# Side-chain replacements in a minibinder against ModA

ModA is a bacterial protein that binds tungstate, molybdate and chromate. The site considered here spans an exposed stretch of β-strand, neighbouring loops, and helices rich in glutamine and asparagine. All structures and outcomes below are computed predictions, not measurements, and real binding may differ.

Target sequence: MTTRLPQLLLALLASAVSLAASADEVQVAVAANFTAPIQAIAKEFEKDTGHRLVAAYGATGQFYTQIKNGAPFQVFLSADDSTPAKLEQEGEVVPGSRFTYAIGTLALWSPKAGYVDAEGEVLKSGSFRHLSIANPKTAPYGLAATQAMDKLGLAATLGPKLVEGQNISQAYQFVSSGNAELGFVALSQIYKDGKVATGSAWIVPTELHDPIRQDAVILNKGKDNAAAKALVDYLKGAKAAALIKSYGYEL

Starting binder sequence: LDIDELLKDPKFKAMYRELVMKNPESNKKIFDEVHKRPDLSPEEIGAKFNEAWDVFMQDIYDYLASQ

The predicted pose of the binder on its target:
Amino acid sequence: MTTRLPQLLLALLASAVSLAASADEVQVAVAANFTAPIQAIAKEFEKDTGHRLVAAYGATGQFYTQIKNGAPFQVFLSADDSTPAKLEQEGEVVPGSRFTYAIGTLALWSPKAGYVDAEGEVLKSGSFRHLSIANPKTAPYGLAATQAMDKLGLAATLGPKLVEGQNISQAYQFVSSGNAELGFVALSQIYKDGKVATGSAWIVPTELHDPIRQDAVILNKGKDNAAAKALVDYLKGAKAAALIKSYGYEL
Amino acid sequence: LDIDELLKDPKFKAMYRELVMKNPESNKKIFDEVHKRPDLSPEEIGAKFNEAWDVFMQDIYDYLASQ
Repeated sequence: MTTRLPQLLLALLASAVSLAASADEVQVAVAANFTAPIQAIAKEFEKDTGHRLVAAYGATGQFYTQIKNGAPFQVFLSADDSTPAKLEQEGEVVPGSRFTYAIGTLALWSPKAGYVDAEGEVLKSGSFRHLSIANPKTAPYGLAATQAMDKLGLAATLGPKLVEGQNISQAYQFVSSGNAELGFVALSQIYKDGKVATGSAWIVPTELHDPIRQDAVILNKGKDNAAAKALVDYLKGAKAAALIKSYGYEL
Repeated sequence: LDIDELLKDPKFKAMYRELVMKNPESNKKIFDEVHKRPDLSPEEIGAKFNEAWDVFMQDIYDYLASQ
């Protein structure tokens, strides 16, 4: 009687170990705004599937150039929709794999409490020396920042004060290190559990820039990697959705 | 520095393609280090990958200086 139950448990454990022993690794290019969400997702993804994702972080335009020049990325999590669509048109992606995994939010932020008012009036009336942005040519959050400044009629006034990061993570670092008093950042870099975690921020109204629709694709180098398919399916699931929303994204 | 303009030169393009093909091992090393450190904030993680980007760019600058 007891031997049947232990043998069933051993068979179930052997099946789970066999599935875990088939773990694959997926190389993922991740737009830098998604650093914190993908770290949390990677942990839960490995726990749930046994697959390991290995992420590199950078600007969307930088990854486009690397992918076009033979970089071995298997999944791309872009900060826009147009770059994945362009890769799709160019035959660089698995057909039908493109989807929107998040809608990003632009924020103006300072680590100093009370420095950025809730309506962003500091951009007009503030006496700051440096305003951080990501490079608008390569980073969609940098493009969104320039669109917002243009819509406000502030481009000429703010232009001489700009300090440009290569990506949104570097733009954030300029502000957090004090090299700029404030900067345009991704909300995900400052938002935790329904609020801005430290400092002061203005959540940039969506009418001031084009939507930041963040699309994912499976790249051709990932077409035969079960971990790449599993990751894309995982990103569409409820656990990933809850994690993504917790960092201030829309879905 | 305009990478897209530099990529029009076949010698630069060949170097750049080799550089990006080597990226996975250094990226994996940093990612493994970060995963062993649950105490790291997203800011600290971002700083490590910004440093890796600076190394990548330095290799490009070193190539250009050698030409």

The starting design, a 67-residue minibinder with three helices, serves as the initial lead. Its second helix runs from target Asn69 and Pro72 to the strand bearing target Arg52 and Ala56, while its third meets target Tyr57, Gln62 and Ser169. Each mutant is made from the current lead and compared with it.

## p.Arg17Leu

The p.Arg17Leu mutant shows a large loss of predicted affinity. In the lead, Arg17 of binder helix 2 rests against target Asn69; with leucine, the binder cannot be placed reliably. A long side chain with a polar tip may suit this amide better than a purely hydrophobic one. Arginine stays.

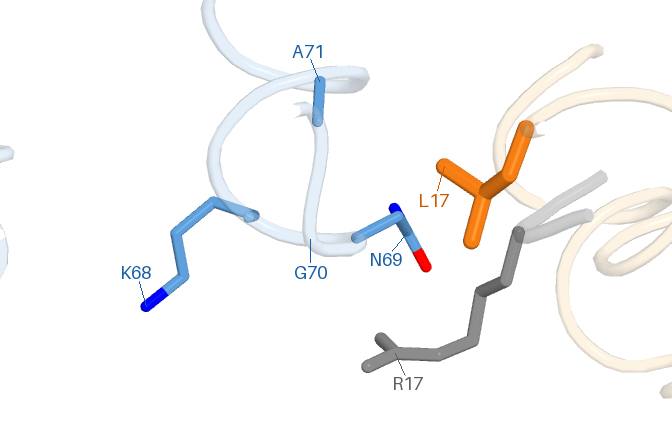
The p.Arg17Leu replacement near target Lys68, Asn69 and Gly70, with the old side chain gray, the new one orange and target residues blue. Throughout, dashed lines are the polar contacts of just the one model drawn; only those that persist from model to model count as bonds in the text.

## p.Lys28Tyr

For p.Lys28Tyr, the interface is predicted to bind far worse. Lys28 of binder helix 2 forms a salt bridge with target Glu25, although it also lies near the like charge of target Arg52. Tyrosine removes both attraction and repulsion and adds a ring that may fit poorly. No dependable complex emerges to test that explanation, and the lead is unchanged.

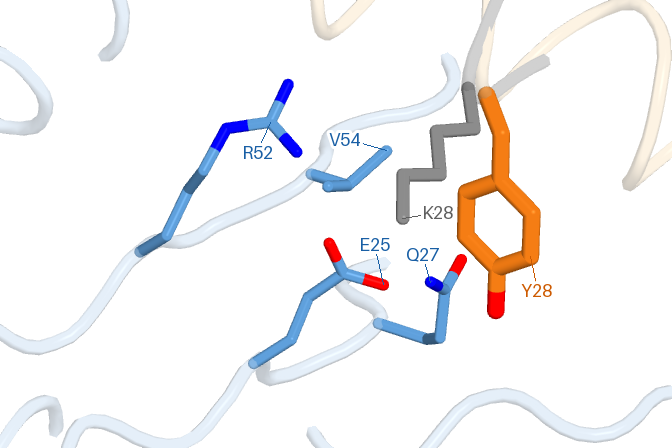
The p.Lys28Tyr replacement, overlaid on the lead's pose, near target Glu25 and Arg52.

## p.Pro24Phe, p.Phe31Leu and p.Gly46Ala

Carrying p.Pro24Phe, p.Phe31Leu and p.Gly46Ala, the binder is expected to attach far more firmly. In binder helix 2, Pro24 meets only target Pro72, whereas phenylalanine also reaches target Gln27 and Phe73. Binder Leu31 keeps its predecessor's contact with target Val54 and exchanges target Leu53 for Ala55. In helix 3, binder Ala46 grazes target Ser169, as glycine does, and also Thr35.

Elsewhere, binder Met21 settles against target Pro72, and binder Lys28 loses both its salt bridge and its proximity to target Arg52. Fuller coverage of the nonpolar loop patch plausibly helps, as may alanine's greater helix propensity, but the contributions cannot be separated. This mutant becomes the current lead.

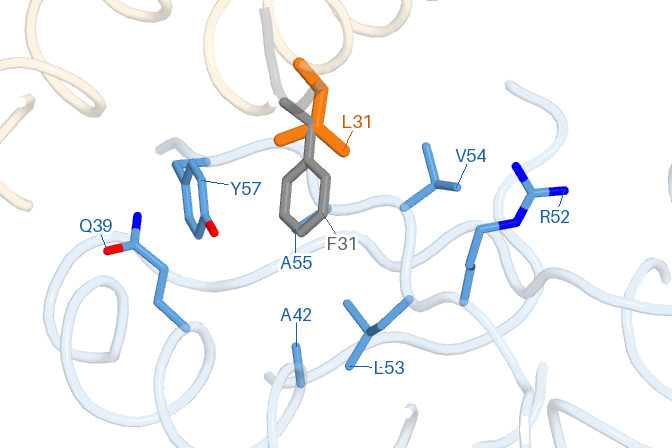
The p.Phe31Leu replacement beside target Leu53, Val54 and Ala55.

## p.Leu7Tyr, p.Phe24Tyr and p.Asp54Ala

For p.Leu7Tyr, p.Phe24Tyr and p.Asp54Ala together, the computed verdict is a large loss. In the lead, Leu7 of binder helix 1 contacts target Asn69, binder Phe24 covers the target's Pro72 patch, and Asp54 of binder helix 3 just reaches target Gln170. The tyrosines might crowd their sites or bury an unpaired hydroxyl, but the mutant's placement is too uncertain to tell. None of the three is kept.

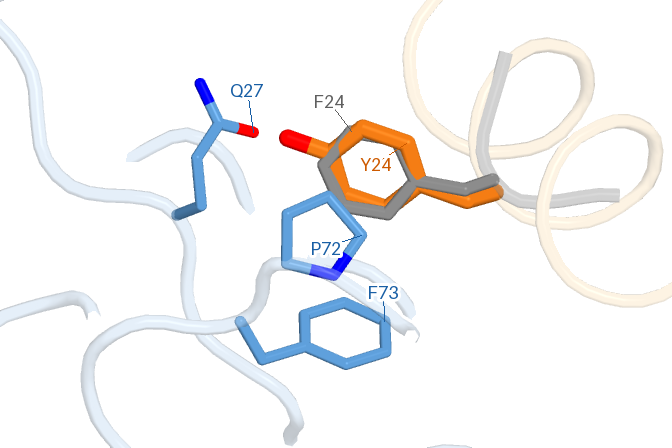
The p.Phe24Tyr replacement, overlaid on the lead's pose, near target Gln27, Pro72 and Phe73.

## p.Lys13Asp, p.Phe49Tyr and p.Asn50Trp

Combining p.Lys13Asp, p.Phe49Tyr and p.Asn50Trp sharply lowers predicted affinity. Lys13 of binder helix 2 brushes target Asn69. In helix 3, binder Phe49 lies on target Ala56 and Tyr57, and binder Asn50 hydrogen-bonds to target Asn167 and Ser169. Exchanging that small amide for an indole is one possible cause, although the charge reversal and added hydroxyl may also matter. No reliable complex results, and the lead stands.

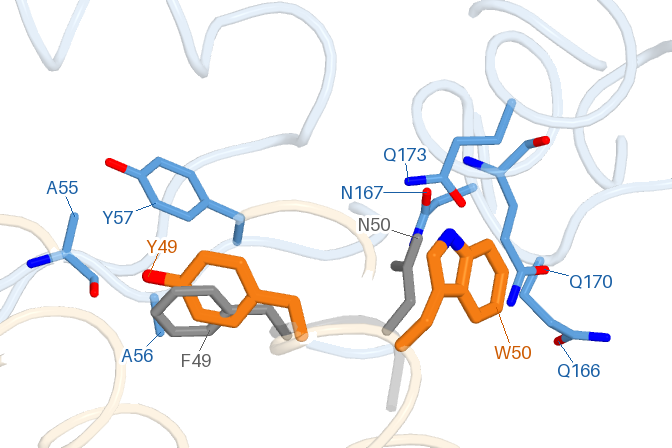
The p.Asn50Trp and p.Phe49Tyr replacements, overlaid on the lead's pose, near target Ala56, Tyr57 and Asn167.

## p.Trp53Asn

With p.Trp53Asn, the modelled interface binds about as well as before. Trp53 of binder helix 3 leans on target Gln62, whereas asparagine only skims target Gln62, Gln166 and Asn167. Binder Asn23 also loses its hydrogen bond to target Gln66.

Neighbouring residues appear to compensate: binder Asp54 gains a hydrogen bond to target Gln170, while binder Asn50 and Phe56 pack against target Ser169 and Gln66, respectively. With no net advantage to the change, tryptophan is retained.

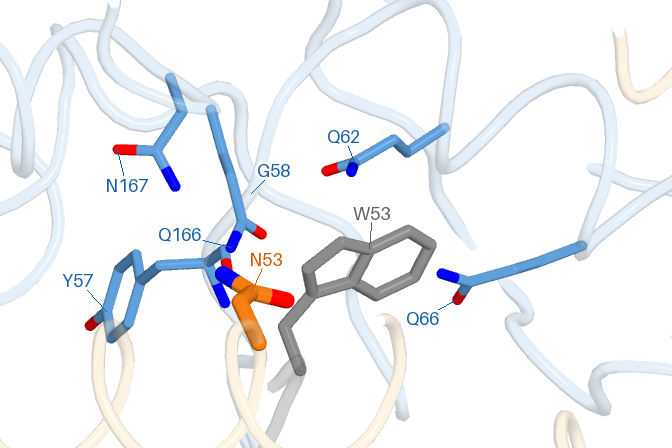
The p.Trp53Asn replacement near target Gln62, Gln166 and Asn167.

## p.Lys13Thr, p.Val20Tyr and p.Asn27Val

Bearing p.Lys13Thr, p.Val20Tyr and p.Asn27Val, the binder is predicted to hold much less firmly. All three lie in helix 2, where binder Lys13 lightly touches target Asn69, Val20 fits against target Gln66 and Ala71, and Asn27 meets target Ala56. Tyrosine may be too large for the space valine occupies, but the mutant has no well-defined docking and no replacement is isolated. The lead is unchanged.

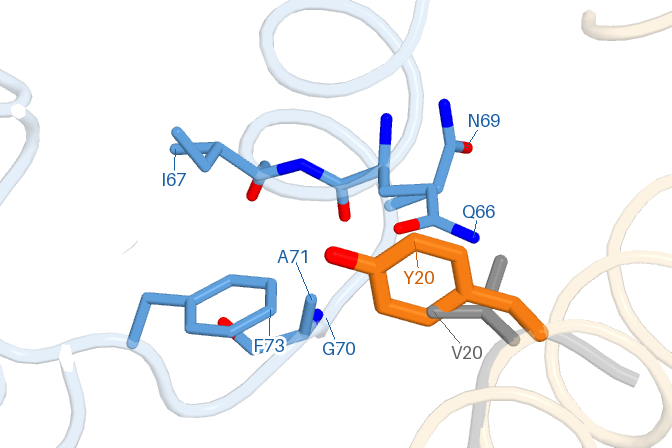
The p.Val20Tyr replacement, overlaid on the lead's pose, near target Gln66 and Ala71.

## p.Arg17Phe, p.Ala46Glu and p.Phe56Leu

The prediction for p.Arg17Phe, p.Ala46Glu and p.Phe56Leu is a heavy loss. The binder again gives up arginine beside target Asn69 for a hydrophobic residue. In helix 3, glutamate adds length and charge where binder Ala46 grazes target Thr35 and Ser169, and leucine replaces a ring in slight contact with target Gln66. Any of these could explain why no convincing complex is found, and all are set aside.

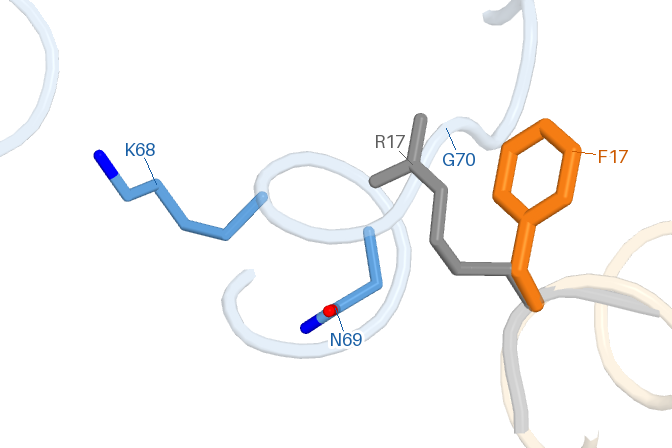
The p.Arg17Phe replacement, overlaid on the lead's pose, near target Lys68, Asn69 and Gly70.

## p.Phe49Val

The p.Phe49Val mutant loses predicted affinity. Valine preserves this helix 3 position's contact with target Tyr57 but not with Ala56, and binder Leu7 parts from target Asn69. Binder Trp53 gains a hydrogen bond to the backbone of target Tyr57 and packing against target Gly58 and Phe63, without making up the difference. A short, β-branched side chain probably fills the space over the strand poorly, and phenylalanine remains.

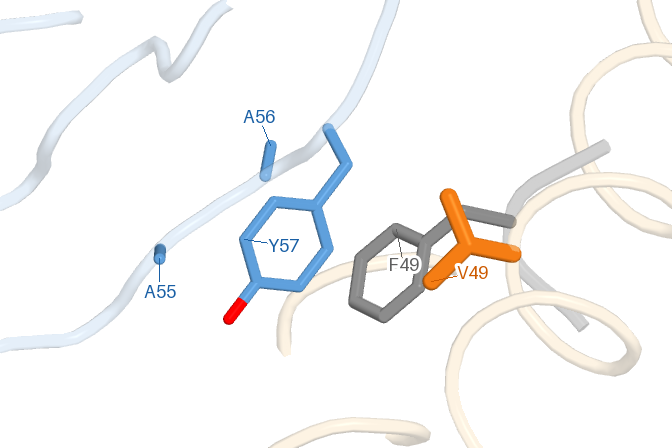
The p.Phe49Val replacement beside target Ala55, Ala56 and Tyr57.

## p.Met21Ala

For p.Met21Ala, the interface is computed to bind much worse. Met21 of binder helix 2 lies against target Pro72, whereas alanine makes no lasting target contact. Binder Leu31 also loses target Ala55. This single replacement suggests that nonpolar reach toward the proline ring matters, and methionine is kept.

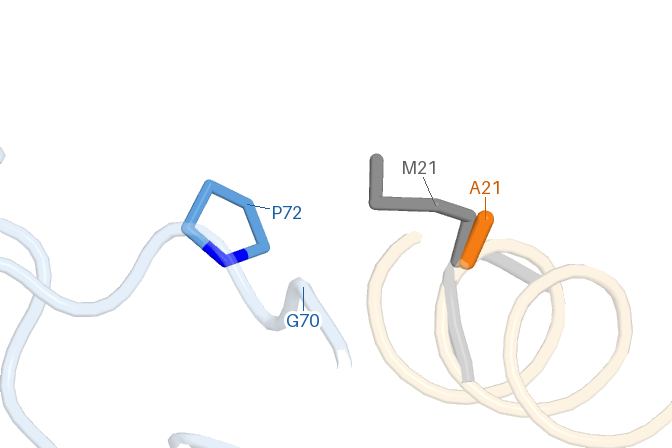
The p.Met21Ala replacement near target Gly70 and Pro72.

## p.Asn23Gln, p.Glu43Arg and p.Phe49Leu

With p.Asn23Gln, p.Glu43Arg and p.Phe49Leu, the binder is expected to attach far less firmly. The first lengthens a helix 2 amide that hydrogen-bonds to target Gln66. In helix 3, the second reverses a charge beside target Tyr172, and the third removes the ring lying on target Ala56 and Tyr57. Without a trustworthy bound arrangement, the cause remains unresolved, and the lead stands.

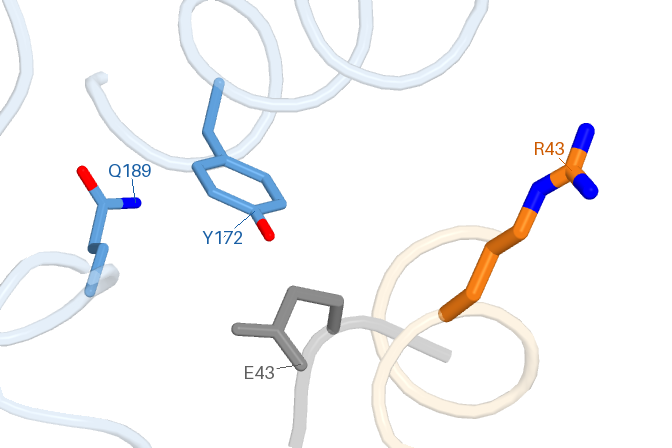
The p.Glu43Arg replacement, overlaid on the lead's pose, near target Tyr172 and Gln189.

## p.Tyr16Ser

The computed verdict on p.Tyr16Ser is a large loss. Tyr16 of binder helix 2 spreads across target Thr65 and Asn69. Serine offers a hydrogen bond to Asn69 instead, while binder Leu7 and Arg17 both lose their packing there.

Binder Ile3 now meets target Thr65, and binder Asp4 forms a salt bridge with target Lys86, though close to the like charge of target Glu90. These contacts seem a poor substitute for broad coverage of the target helix, and tyrosine stays.

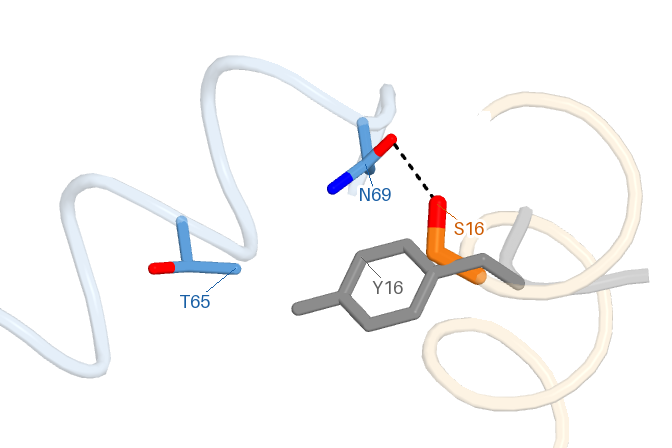
The p.Tyr16Ser replacement beside target Thr65 and Asn69.

## p.Ile45Glu

The p.Ile45Glu mutant shows a steep fall in predicted affinity. Ile45 of binder helix 3 touches target Gln39 and Tyr57 only lightly, yet glutamate leaves the binder without a reliable placement. Even a lightly contacting position may be sheltered enough from water to make a carboxylate costly. Isoleucine is retained.

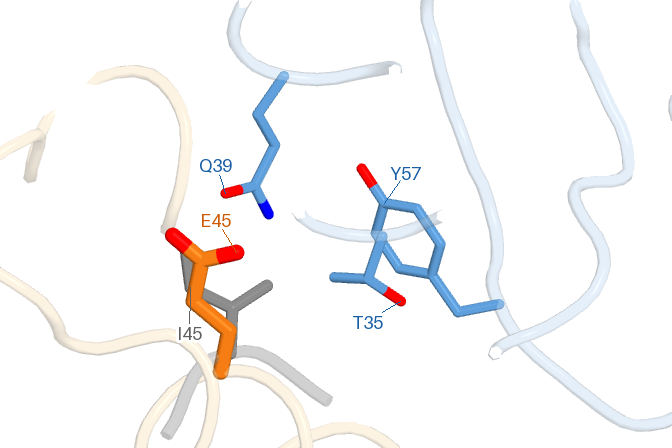
The p.Ile45Glu replacement, overlaid on the lead's pose, near target Thr35, Gln39 and Tyr57.

## p.Phe49Lys

For p.Phe49Lys, the modelled interface binds far worse. Lysine maintains packing against target Tyr57 and hydrogen-bonds to the backbone of target Ala55, but gives up Ala56. Binder Leu31 loses target Ala55, and binder Asn50 loses its hydrogen bond to target Ser169. One backbone bond probably cannot repay the partial burial of a charge, and the replacement is dropped.

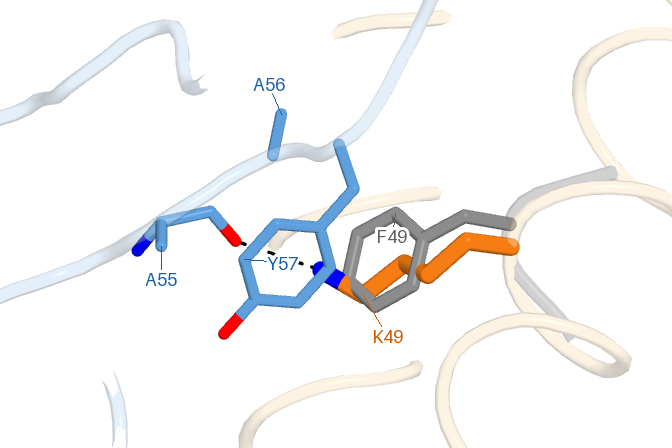
The p.Phe49Lys replacement beside target Ala55, Ala56 and Tyr57.

## p.Phe49Met

Carrying p.Phe49Met, the binder is predicted to attach about as firmly as the lead. Like valine, methionine keeps target Tyr57 and loses Ala56, while binder Trp53 gains the same contacts with target Tyr57, Gly58 and Phe63. Here, however, binder Leu7 stays on target Asn69. The comparison suggests that nonpolar reach matters more than aromaticity at this position. The lead keeps phenylalanine.

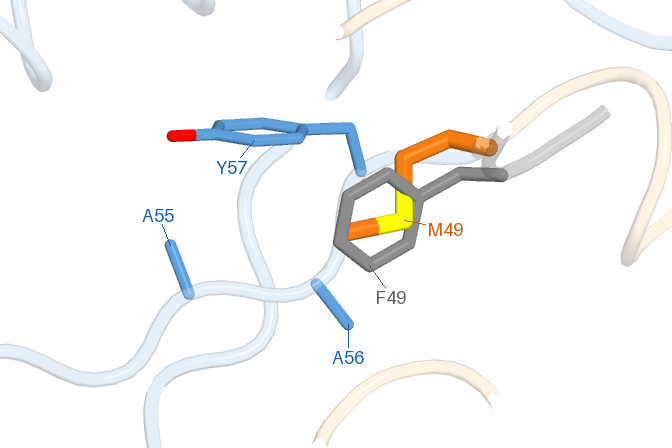
The p.Phe49Met replacement beside target Ala55, Ala56 and Tyr57.

## p.Glu43Tyr

Evaluating p.Glu43Tyr gives a large predicted loss. Glu43 of binder helix 3 rests on target Tyr172. Tyrosine preserves that contact, extends to target Gln173 and Ser176, and hydrogen-bonds to the latter. The contacts do not explain the result, which cautions against judging a design by their number. Glutamate remains.

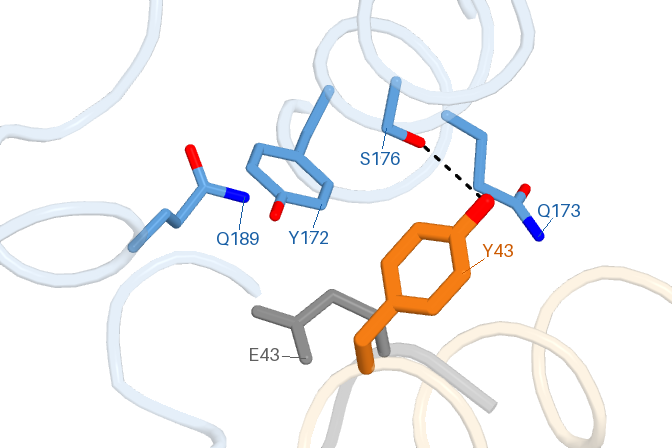
The p.Glu43Tyr replacement near target Tyr172, Gln173 and Ser176.

## p.Met57Tyr

The p.Met57Tyr mutant gains predicted affinity. Met57 of binder helix 3 has no persistent partner on the target, whereas tyrosine hydrogen-bonds to target Gln62 and lies against target Gln166. A ring with a polar tip plausibly suits these glutamines by offering both a flat surface and a bonding group.

Binder Trp53 also bonds to the backbone of target Tyr57 and meets target Gly58 and Phe63. Those contacts accompany p.Phe49Val and p.Phe49Met too, so they do not guarantee improvement. This mutant becomes the current lead.

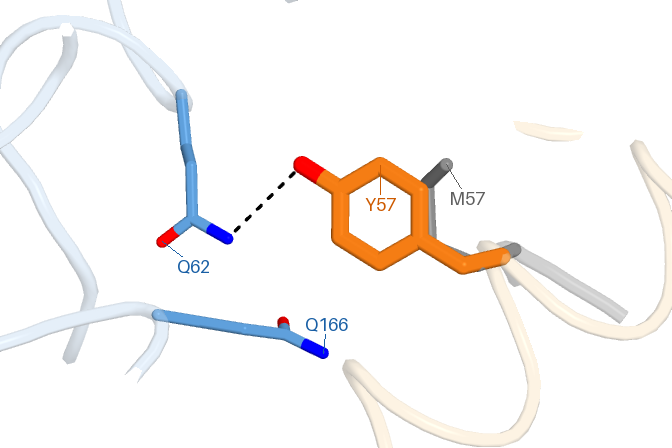
The p.Met57Tyr replacement near target Gln62 and Gln166.

## p.Leu31Ala

With p.Leu31Ala, the interface is predicted to bind better. Leu31 of binder helix 2 contacts target Val54; alanine gives this up and makes a backbone hydrogen bond with target Arg52. Binder His35 gains a hydrogen bond to target Glu46, and binder Ile45 packs against target Tyr57. The smaller side chain may let the helix settle closer to the strand. The replacement is carried forward.

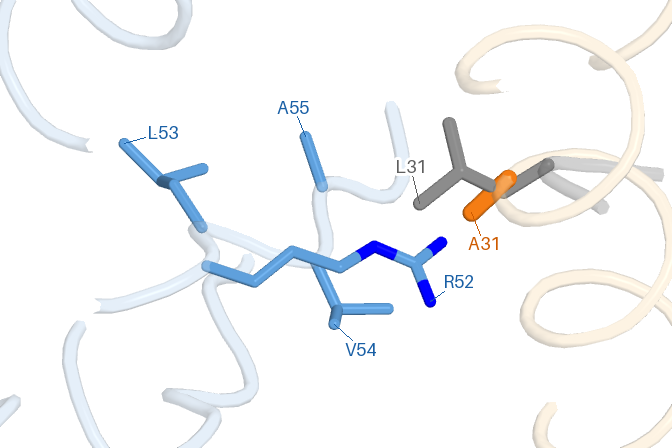
The p.Leu31Ala replacement beside target Arg52, Leu53 and Val54.

## The design with p.Pro24Phe, p.Phe31Ala, p.Gly46Ala and p.Met57Tyr

This last lead is the best of the series. It ranks far above the starting design, and its interface is predicted with confidence.

Final binder sequence: LDIDELLKDPKFKAMYRELVMKNFESNKKIADEVHKRPDLSPEEIAAKFNEAWDVFYQDIYDYLASQ

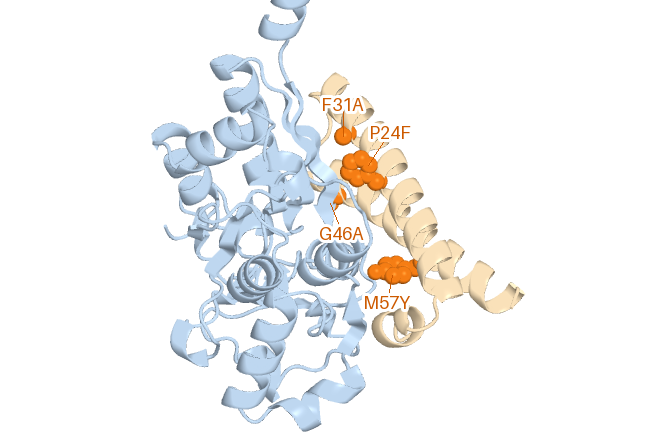
The whole final complex, with ModA pale blue, the binder pale orange and side chains that differ from the start as orange spheres.

Along binder helix 2, the predictions favor broad packing. Binder Tyr16 and Arg17 cover target Asn69, compact Val20 fits against target Gln66 and Ala71, and the larger nonpolar Met21 and Phe24 cover target Pro72. Beside the strand, alanine is preferred to leucine at binder position 31, with binder Asp32 and His35 providing polar partners for target Arg52 and Glu46.

Along helix 3, they favor a nonpolar residue at binder position 45 and phenylalanine or methionine at 49, both against target Tyr57, and tyrosine at binder position 57 against target Gln62 and Gln166. Binder Asn50 bonds to target Asn167 and Ser169, although its role, like those of binder positions 20, 24 and 46, is tested only in combination. Binder Trp53 makes extensive final contacts, yet an earlier lead tolerates asparagine there.

The predictions argue against shrinking binder Tyr16, Met21 or Phe49 to small residues, introducing charge at 45 or 49, or placing leucine at 17 or tyrosine at 28 or 43. They do not favor giving up broad packing for an isolated hydrogen bond at 16 or 49, but reward a new bond where, as at binder position 57, packing is gained with it.